# Study Guide: Reading a Nanobody Interface One Residue at a Time

The target is a TetR-family transcriptional regulator from an unclassified Pseudobutyrivibrio.

Target sequence: MARRKKEEAIVHQERIAEAAMELFKTKGISNTKMDEIAAAAGYGKATLYVYFKNKQEIISFLAYYSFSKLKDAIVQAVEVGNERKEIFLGVCKSIESFEKDYPDFFRMSLGNVTESIEPESKWAKFTYEVGEEINKIIIQYLEDGVSSRVFSKIDNYYEGIFRIWGMVSGLIMISGSKENYLKSETSFDREKFLEEGYVKIYETLLL

Starting nanobody, the binder, numbered sequentially along its chain: DVQLVESGGGLVQPGGSLRLSCAASESTIKYYSMAWYRQGPGEQRELVAVIYTSGGTDYADSVKGRFTISRDNAKNMVYLLMSNLRPEDTAVYYCNRLLDTPWGQGTQVTVSS

Here is the predicted structure of the unmutated complex.
Amino acid sequence: MARRKKEEAIVHQERIAEAAMELFKTKGISNTKMDEIAAAAGYGKATLYVYFKNKQEIISFLAYYSFSKLKDAIVQAVEVGNERKEIFLGVCKSIESFEKDYPDFFRMSLGNVTESIEPESKWAKFTYEVGEEINKIIIQYLEDGVSSRVFSKIDNYYEGIFRIWGMVSGLIMISGSKENYLKSETSFDREKFLEEGYVKIYETLLL
Amino acid sequence: DVQLVESGGGLVQPGGSLRLSCAASESTIKYYSMAWYRQGPGEQRELVAVIYTSGGTDYADSVKGRFTISRDNAKNMVYLLMSNLRPEDTAVYYCNRLLDTPWGQGTQVTVSS
């Protein structure tokens, strides 16, 4: 067998995590075994255990990794957008892409965290910190809109961002889960449905 | 892309102090947890210190109590104050966003009697 090049541990961890994610998408987290992850990543089982103690640690790393990708997309949307509406829609598209790319972690972000993540893992702490970083970015966006008298006053910014997140995520989930039903009952275009929904959510913020 | 330039390394005797600086080309680093890493001769790069956007910090056990990471978002700077330096601290030191790539050139720290 060809000897692998010496690489940073993070490069190996990302390769293993991406292989695991593809298996999770195909057969689900519960049905995926460590041996299968190793094979899909191109590693022997022993090598996989050098980087991760168990499947729960891989899941914890993936939570960090996926939330970091979501944050990167949100930062891009905030920095590239020229107007408040454009920025808002870009953030919504970031959440939409997060669900497409990391569906199990999108669902985890909405409530069921305790089953999958090792709470004492460093990855759990890093995931928490990334989540708080995202919250701060969105809160600052809302604060700027309120101080500029474009948005209505918000008394509790944490409640405000979670209300928005719930509305955006609800559209993403129901349009996915009910897509076949909606297509059978009407001329349904999911992309158009979501875009129009995001605009309506944005309009709820306006003064 | 953000460019990160490390500086402040040098030759120092055991027990000495140095302050490393990391200058960012863009203000976007304010959105990110920042970290210092080091790579000793023939070793893998290791995480040394982290500073979160909240201002909270974490350190590797080997440097706890001797090193202090700090940041100044207004100046797009990250710092590592190193005290009570040991020969084992000899390495190239790198600044980056936490767990990110690619790497800059780093700054050499040599602790020698």
């Amino acid at each position: 067998m060809a000897r692998r090049k010496k690489e940073e541990a993070i490069v190996h961890q990302e390769r293993i995590a991406e292989a695991a994610m593809e298996l999770f998408k195909t057969k689900g987290i519960s049905n995926t075994k460590m041996d299968e992850i190793a094979a899909a990543a191109g590693y022997g089982k022993a090598t996989l255990y050098v980087y991760f103690k168990n499947k729960q640690e891989i899941i914890s790393f993936l939570a960090y990794y996926s939330f970091s990708k979501l944050k990167d997309a949100i930062v891009q949307a905030v920095e590239v957008g020229n107007e408040r509406k454009e920025i808002f829609l870009g953030v919504c598209k970031s959440i939409e892409s997060f669900e497409k790319d990391y569906p199990d972690f999108f669902r985890m972000s909405l409530g069921n965290v305790t089953e999958s993540i090792e709470p004492e893992s460093k990855w759990a702490k890093f995931t928490y910190e990334v989540g708080e970083e995202i919250n701060k970015i969105i809160i600052q966006y809302l604060e700027d809109g309120v101080s500029s008298r474009v948005f209505s006053k918000i008394d509790n910014y944490y409640e405000g961002i979670f209300r928005i997140w719930g509305m955006v995520s609800g559209l993403i989930m129901i349009s996915g889960s009910k897509e076949n039903y909606l297509k059978s009952e009407t001329s349904f275009d999911r992309e158009k449905f979501l875009e129009e929904g995001y605009v309506k959510i944005y309009e709820t913020l306006l003064l | 892309d953000v460019q990160l330039v490390e500086s402040g390394g040098g030759l120092v005797q055991p027990g000495g102090s140095l302050r490393l600086s990391c200058a960012a080309s863009e203000s976007t680093i304010k959105y990110y947890s920042m970290a210092w890493y080091r790579q000793g001769p023939g070793e893998q790069r290791e995480l040394v210190a982290v500073i979160y956007t909240s201002g909270g910090t974490d350190y590797a056990d080997s440097v706890k109590g001797r090193f202090t990471i700090s940041r100044d978002n207004a100046k797009n700077m990250v710092y590592l104050l190193m005290s009570n330096l040991r020969p084992e601290d000899t390495a190239v030191y790198y600044c980056n966003r936490l767990l990110d790539t690619p790497w800059g050139q780093g700054t050499q720290v040599t602790v020698s009697s």

Every structure here is a computer model, and every verdict on binding is a prediction drawn from such models, not a laboratory measurement.

## 1. Ser33 to Ala

Q: Ser33 sits in the binder's CDR1, where its side chain hydrogen-bonds to the target's Glu133. The candidate replaces it with alanine. Up, down, or flat: predicted binding after Ser33 to Ala?

A: Up, by a plain margin in the predictions, so this candidate becomes the current lead. Ala33 now reaches Glu133 through a backbone hydrogen bond, and the binder's Thr53 gains one to the target's Lys136. Perhaps a small, nonpolar side chain simply suits this spot better than a hydroxyl does.

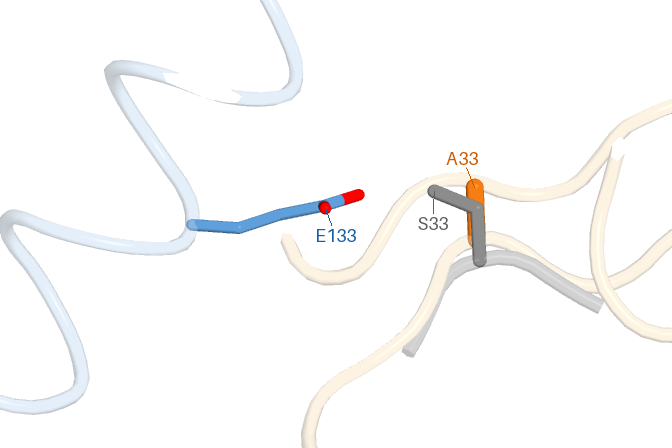
The Ser33 to Ala replacement, with the old side chain in gray, the new one in orange and the target's Glu133 in blue. In every panel, a dashed line is a polar contact in that particular model; the discussion ignores those that don't recur across predictions.

## 2. Thr53 to Pro

Q: Thr53, in CDR2, lies against the target's Glu133 and makes a backbone hydrogen bond to Lys136. Does Thr53 to Pro improve complementarity at the interface with the target?

A: No, binding is predicted to worsen, and by a large margin; the current lead stays. The model finds no placement it trusts for this candidate, so there are no new contacts to read. A likely reason is that proline's ring restricts the backbone, which this residue uses for bonding.

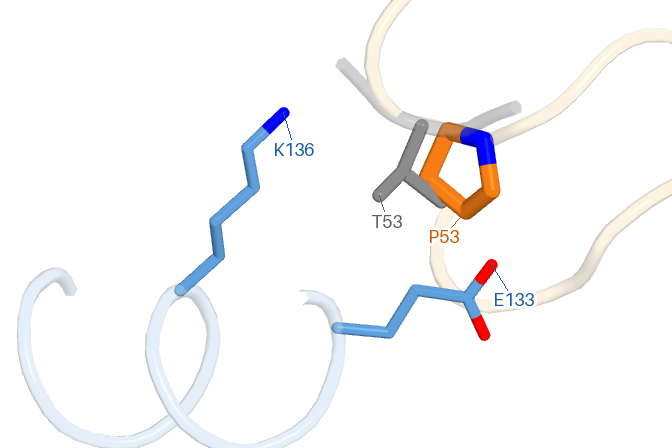
The Thr53 to Pro replacement beside the target's Glu133 and Lys136.

## 3. Pro102 to Gln

Q: Pro102 is in CDR3 and has no lasting contact with the target. True or false: relative to the current lead, Pro102 to Gln would favor binding to the target?

A: False; predicted binding is about unchanged, and the current lead stays. Gln102 finds no lasting contact either, although the neighboring Thr101 now touches the target's Val11. A side chain that meets nothing before or after the change probably has little to offer.

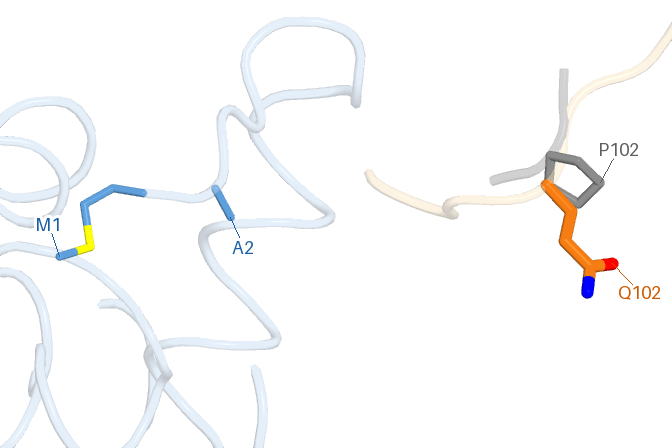
The Pro102 to Gln replacement, drawn with the target's Met1 and Ala2.

## 4. Asp58 to Asn

Q: Asp58, in CDR2, forms a salt bridge with the target's Lys125. Asparagine is similar in size but carries no charge. Does Asp58 to Asn undermine what the current lead already does well against the target?

A: Yes, it is predicted to undermine it badly, and the candidate is set aside. No dependable pose emerges, so its contacts can't be listed. The loss of the negative charge that pairs with Lys125 is the likely cause.

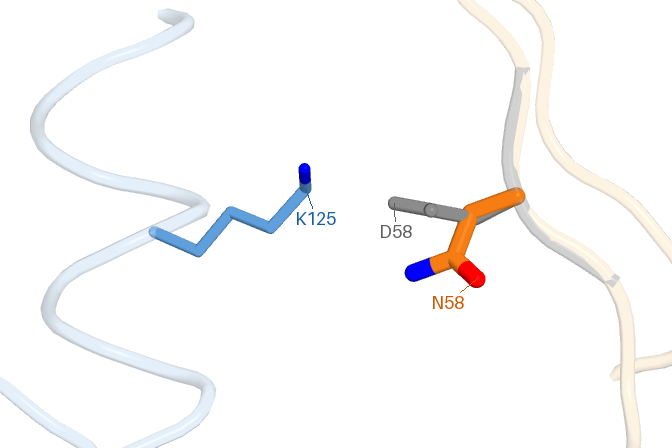
The Asp58 to Asn replacement, laid onto the earlier design's pose, with the target's Lys125.

## 5. Tyr32 to Trp

Q: Tyr32, in CDR1, rests on the target's Lys71 and Val75 and hydrogen-bonds to Asp72. Does Tyr32 to Trp make this binder stickier to the target?

A: No, it is predicted to be far less sticky, and the current lead stays. The model can't settle on a pose for it. Tryptophan keeps the aromatic character but is bulkier, so a lack of room is a reasonable guess.

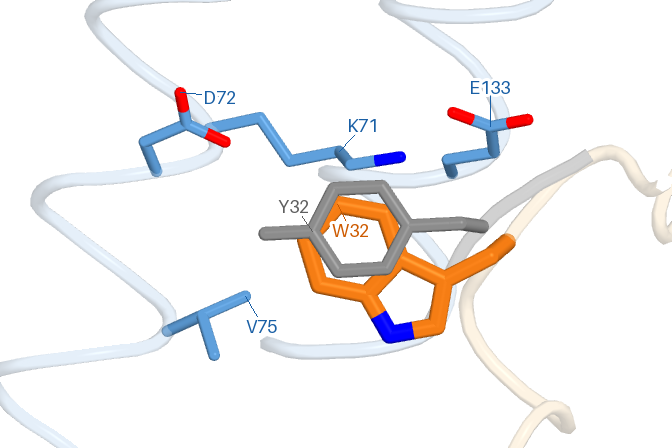
The Tyr32 to Trp replacement near the target's Lys71, Asp72, Val75 and Glu133.

## 6. Tyr52 to Glu

Q: Tyr52, in CDR2, lies against the target's Lys125 and Glu129. Up, down, or flat: predicted binding after Tyr52 to Glu?

A: Down, and steeply, according to the predictions; the current lead is unchanged. Again the modelled interface is too uncertain to yield contacts. The replacement swaps an aromatic ring for a negative charge near the target's own negative Glu129, which probably counts against it.

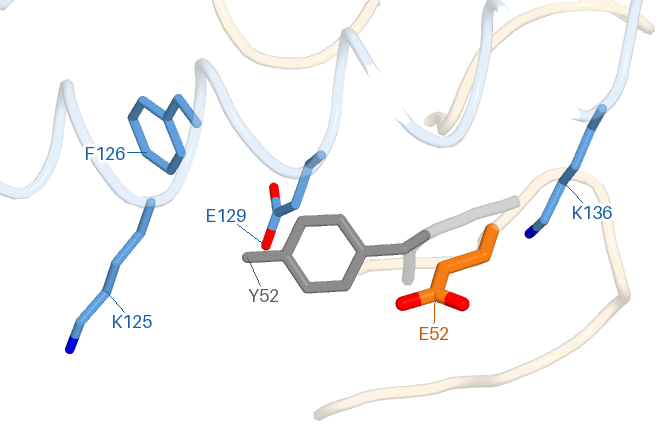
The Tyr52 to Glu replacement near the target's Lys125, Phe126, Glu129 and Lys136.

## 7. Tyr52 to Phe

Q: The same Tyr52, touching the target's Lys125 and Glu129, now becomes phenylalanine, which keeps the ring and drops the hydroxyl. Does Tyr52 to Phe improve complementarity at the interface with the target?

A: Yes, binding is predicted to improve plainly, and this candidate becomes the current lead. Phe52 lies against the target's Phe126, Glu129 and Glu133. The binder's Leu47 also meets Phe126, Thr53 adds a backbone hydrogen bond to Glu133, and Ser54 hydrogen-bonds to Glu129. In exchange, Thr28 lets go of Glu79, Tyr32 loses its hydrogen bond to Asp72, and Leu99 leaves Phe126. The less polar ring probably suits the target's Phe126 better.

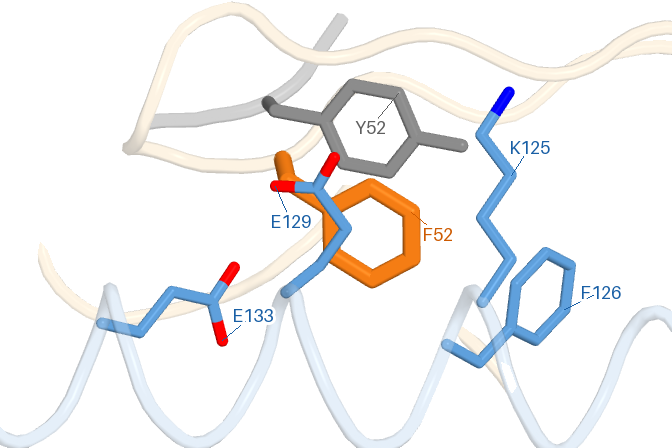
The Tyr52 to Phe replacement with the target's Lys125, Phe126, Glu129 and Glu133.

## 8. Thr53 to Val

Q: In the current lead, Thr53 makes backbone hydrogen bonds to the target's Glu133 and Lys136 and also lies against Glu133. Valine has a similar size but no hydroxyl. True or false: relative to the current lead, Thr53 to Val would favor binding to the target?

A: False; it is predicted to disfavor binding, by a plain margin, and the current lead stays. Val53 still touches Glu133, but both backbone hydrogen bonds are gone, and Phe52 no longer meets Glu133. A nonpolar side chain is probably a poor match for these charged neighbors.

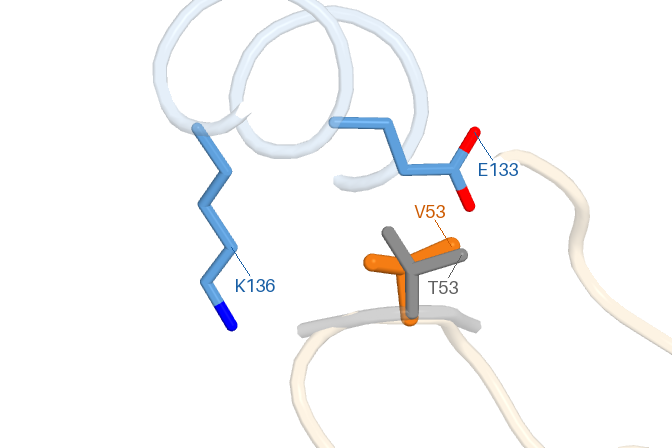
The Thr53 to Val replacement beside the target's Glu133 and Lys136.

## 9. Lys30 to Arg

Q: Lys30, in CDR1, has no lasting contact with the target. Arginine keeps the positive charge. Does Lys30 to Arg undermine what the current lead already does well against the target?

A: No, it keeps pace: predicted binding is about the same, and the current lead stays. Arg30 does form a salt bridge with the target's Glu79, yet the prediction barely moves. The contacts alone don't explain why the new bridge brings no gain.

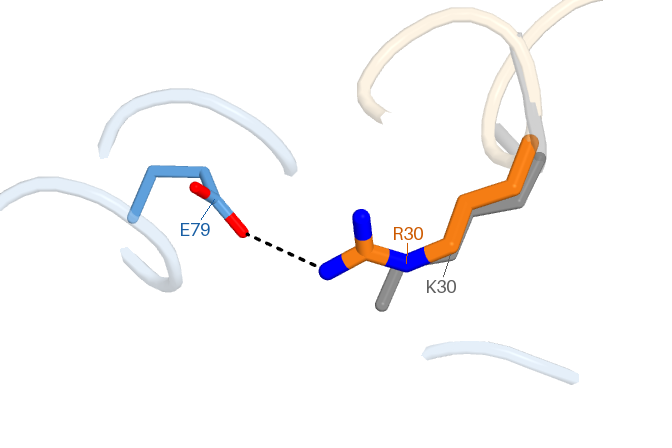
The Lys30 to Arg replacement near the target's Glu79.

## 10. Tyr31 to Ser

Q: Tyr31, in CDR1, makes a backbone hydrogen bond to the target's Lys71, while its side chain covers Val75, Glu79 and Ile137 and hydrogen-bonds to Glu79. Does Tyr31 to Ser make this binder stickier to the target?

A: No, it is predicted to be much less sticky, and the current lead stays. Ser31 keeps the backbone bond to Lys71 and some contact with Val75, but loses Glu79 and Ile137. Serine is probably just too small to cover the surface that tyrosine does.

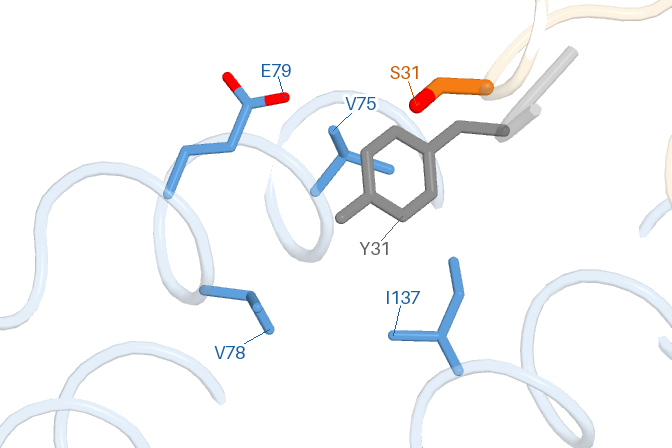
The Tyr31 to Ser replacement near the target's Val75, Val78, Glu79 and Ile137.

## 11. Tyr31 to Arg

Q: Tyr31 again, with the same contacts to the target's Lys71, Val75, Glu79 and Ile137. This time the replacement is long and positively charged. Up, down, or flat: predicted binding after Tyr31 to Arg?

A: Down, by a large margin in the predictions, and the current lead stays. Arg31 keeps the backbone bond to Lys71 and the contact with Val75, and forms a salt bridge with Glu79. Contact with Ile137 disappears. The charge pairing apparently doesn't make up for the lost aromatic ring.

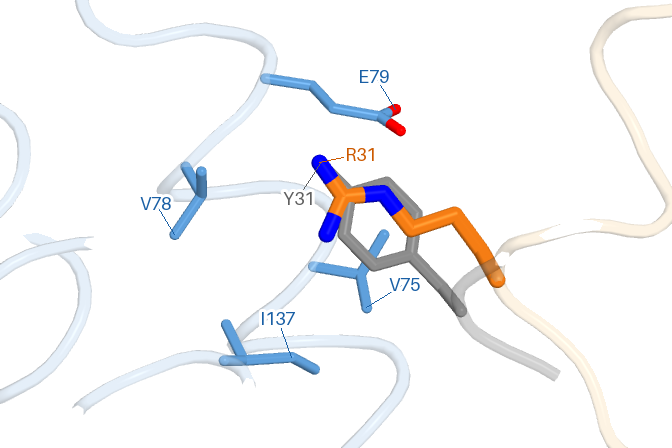
The Tyr31 to Arg replacement near the target's Val75, Val78, Glu79 and Ile137.

## 12. Leu99 to Trp

Q: Leu99, in CDR3, nestles among the target's Ile10, Tyr64 and Trp123. Does Leu99 to Trp improve complementarity at the interface with the target?

A: No, binding is predicted to worsen plainly, and the current lead stays. Trp99 keeps all three neighbors and adds a hydrogen bond to Tyr64, while the binder's Gln44 gains one to the backbone of the target's Glu7. However, Leu47 loses Phe126 and Leu98 loses Tyr64. The larger side chain may be disturbing the hydrophobic contacts around it.

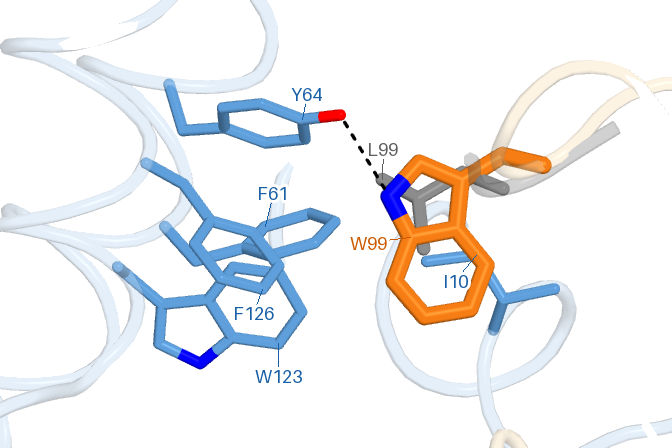
The Leu99 to Trp replacement among the target's Ile10, Phe61, Tyr64, Trp123 and Phe126.

## 13. Tyr31 to Lys

Q: Tyr31 still bonds to the target's Lys71 through its backbone and covers Val75, Glu79 and Ile137 with its side chain. True or false: relative to the current lead, Tyr31 to Lys would favor binding to the target?

A: False; it is predicted to disfavor binding strongly, and the current lead stays. No pose is reliable enough to show what Lys31 touches. Lysine has no aromatic ring to replace the one removed, which is the likeliest problem.

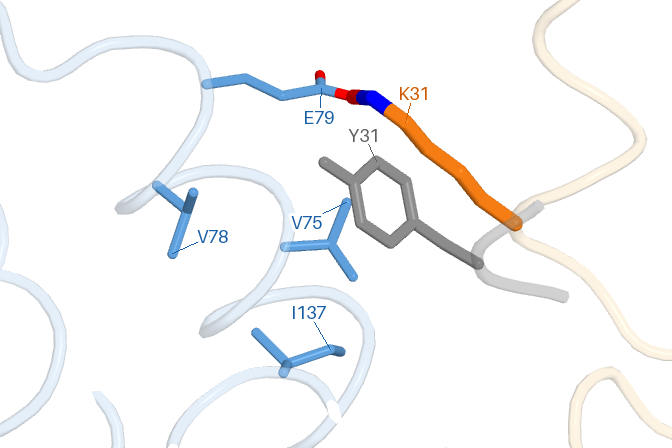
The Tyr31 to Lys replacement near the target's Val75, Val78, Glu79 and Ile137.

## 14. Thr53 to Lys

Q: Thr53 holds the target's Glu133 and Lys136 by backbone hydrogen bonds and lies against Glu133. Does Thr53 to Lys undermine what the current lead already does well against the target?

A: Yes, it is predicted to undermine it severely, and the current lead stays. The model offers no trustworthy placement. Lysine could in principle pair with Glu133, but it is much larger than threonine and shares its charge with nearby Lys136, so crowding or repulsion may be to blame.

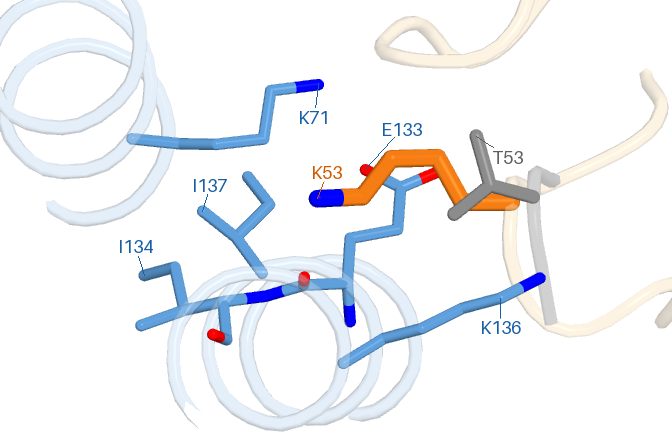
The Thr53 to Lys replacement, laid onto the earlier design's pose, with the target's Lys71, Glu133, Ile134, Lys136 and Ile137.

## 15. Thr53 to Ser

Q: At the same Thr53, with its backbone bonds to the target's Glu133 and Lys136, serine keeps the hydroxyl and sheds a methyl group. Does Thr53 to Ser make this binder stickier to the target?

A: Yes, much stickier, according to the predictions, and this candidate becomes the current lead. Ser53 keeps the earlier contacts and adds a side-chain hydrogen bond to Glu133. Ala33 regains a backbone hydrogen bond to Glu133, and Ser54 now touches Glu132 and Glu133. A smaller polar side chain probably fits more closely here.

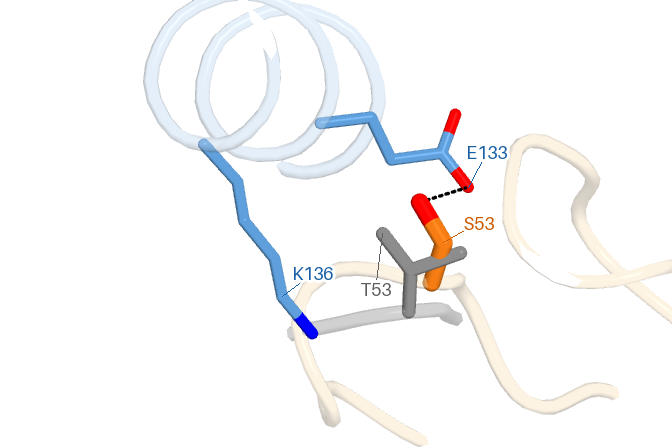
The Thr53 to Ser replacement beside the target's Glu133 and Lys136.

## 16. Ser54 to Asp

Q: Ser54, in CDR2, hydrogen-bonds to the target's Glu129 and touches Glu132 and Glu133. Up, down, or flat: predicted binding after Ser54 to Asp?

A: Down, and far down in the predictions; the current lead stays. Asp54 sits close to Glu129 with the same negative charge and touches Lys136 instead of Glu132 and Glu133. Ala33 loses its backbone bond to Glu133, though Arg45 gains contact with Glu8. Repulsion between like charges is the probable reason.

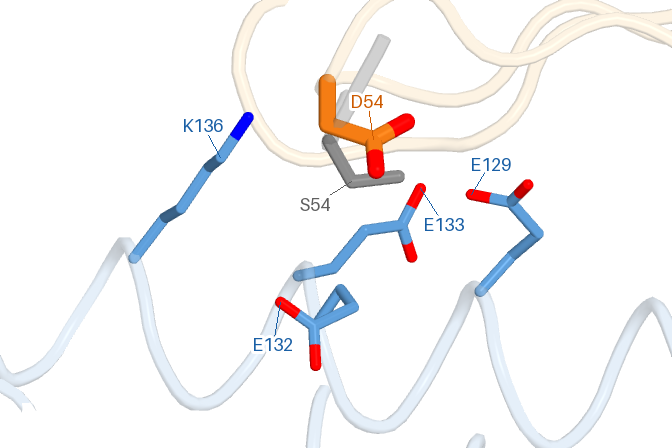
The Ser54 to Asp replacement near the target's Glu129, Glu132, Glu133 and Lys136.

## 17. Thr28 to Ser

Q: Thr28, in CDR1, has no lasting contact with the target in the current lead. Does Thr28 to Ser improve complementarity at the interface with the target?

A: No, binding is predicted to stay about the same, and so does the current lead. Ser28 finds no lasting contact either. A small change between two similar polar residues away from the contacts would be expected to matter little.

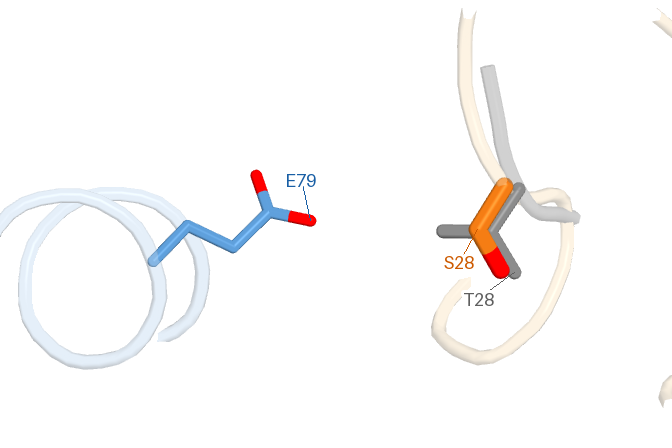
The Thr28 to Ser replacement near the target's Glu79.

## 18. Ala33 to Ser

Q: Ala33 makes a backbone hydrogen bond to the target's Glu133. This candidate restores the serine found in the starting design. True or false: relative to the current lead, Ala33 to Ser would favor binding to the target?

A: False; it is predicted to disfavor binding by a large margin, and the current lead stays. Ser33 hydrogen-bonds to Glu133 through its side chain, and the backbone bond is lost. As with the first candidate, the hydroxyl seems to cost more than its bond returns.

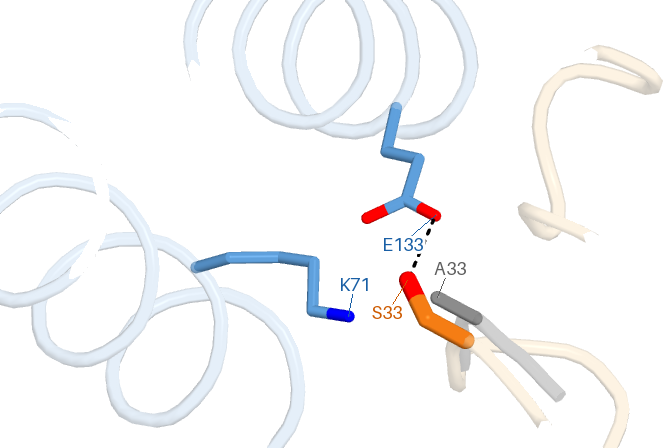
The Ala33 to Ser replacement near the target's Lys71 and Glu133.

## The Overall Best

The best-predicted design is the Thr53 to Ser candidate, which also carries Ser33 to Ala and Tyr52 to Phe. Its predicted advantage over the start is large.

Final nanobody sequence: DVQLVESGGGLVQPGGSLRLSCAASESTIKYYAMAWYRQGPGEQRELVAVIFSSGGTDYADSVKGRFTISRDNAKNMVYLLMSNLRPEDTAVYYCNRLLDTPWGQGTQVTVSS

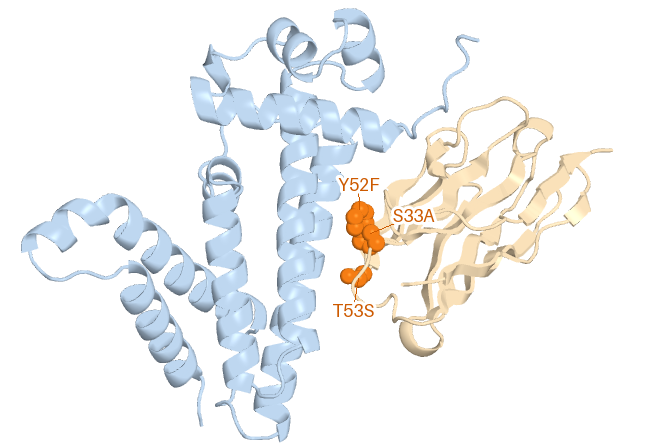
The whole final complex, with the target in pale blue, the binder in pale orange and the side chains that differ from the start as orange spheres.

## What This Target Wants from a Binder

The predictions favor a binder that sets aromatic and hydrophobic side chains on the target's greasy patches and small polar ones beside its glutamates.

In CDR1, position 31 calls for tyrosine: serine, arginine and lysine all fare far worse, even though arginine pairs with Glu79. Position 32 is predicted to reject tryptophan, and position 33 favors alanine over serine in both directions tested.

In CDR2, position 52 wants an uncharged aromatic ring, with phenylalanine ahead of tyrosine and glutamate far behind. Position 53 wants something small with a hydroxyl: serine leads threonine, valine trails, and proline and lysine fail badly. Position 54 should stay free of negative charge, since Glu129, Glu132 and Glu133 are close by. Position 58 should keep its aspartate opposite Lys125.

In CDR3, leucine at position 99 suits the pocket of Ile10, Tyr64 and Trp123 better than tryptophan does. Positions 28, 30 and 102 tolerate the single changes tried, with no predicted gain.

Avoid acids beside the glutamates, extra bulk where the fit is already close, and the assumption that any new salt bridge or hydrogen bond must help.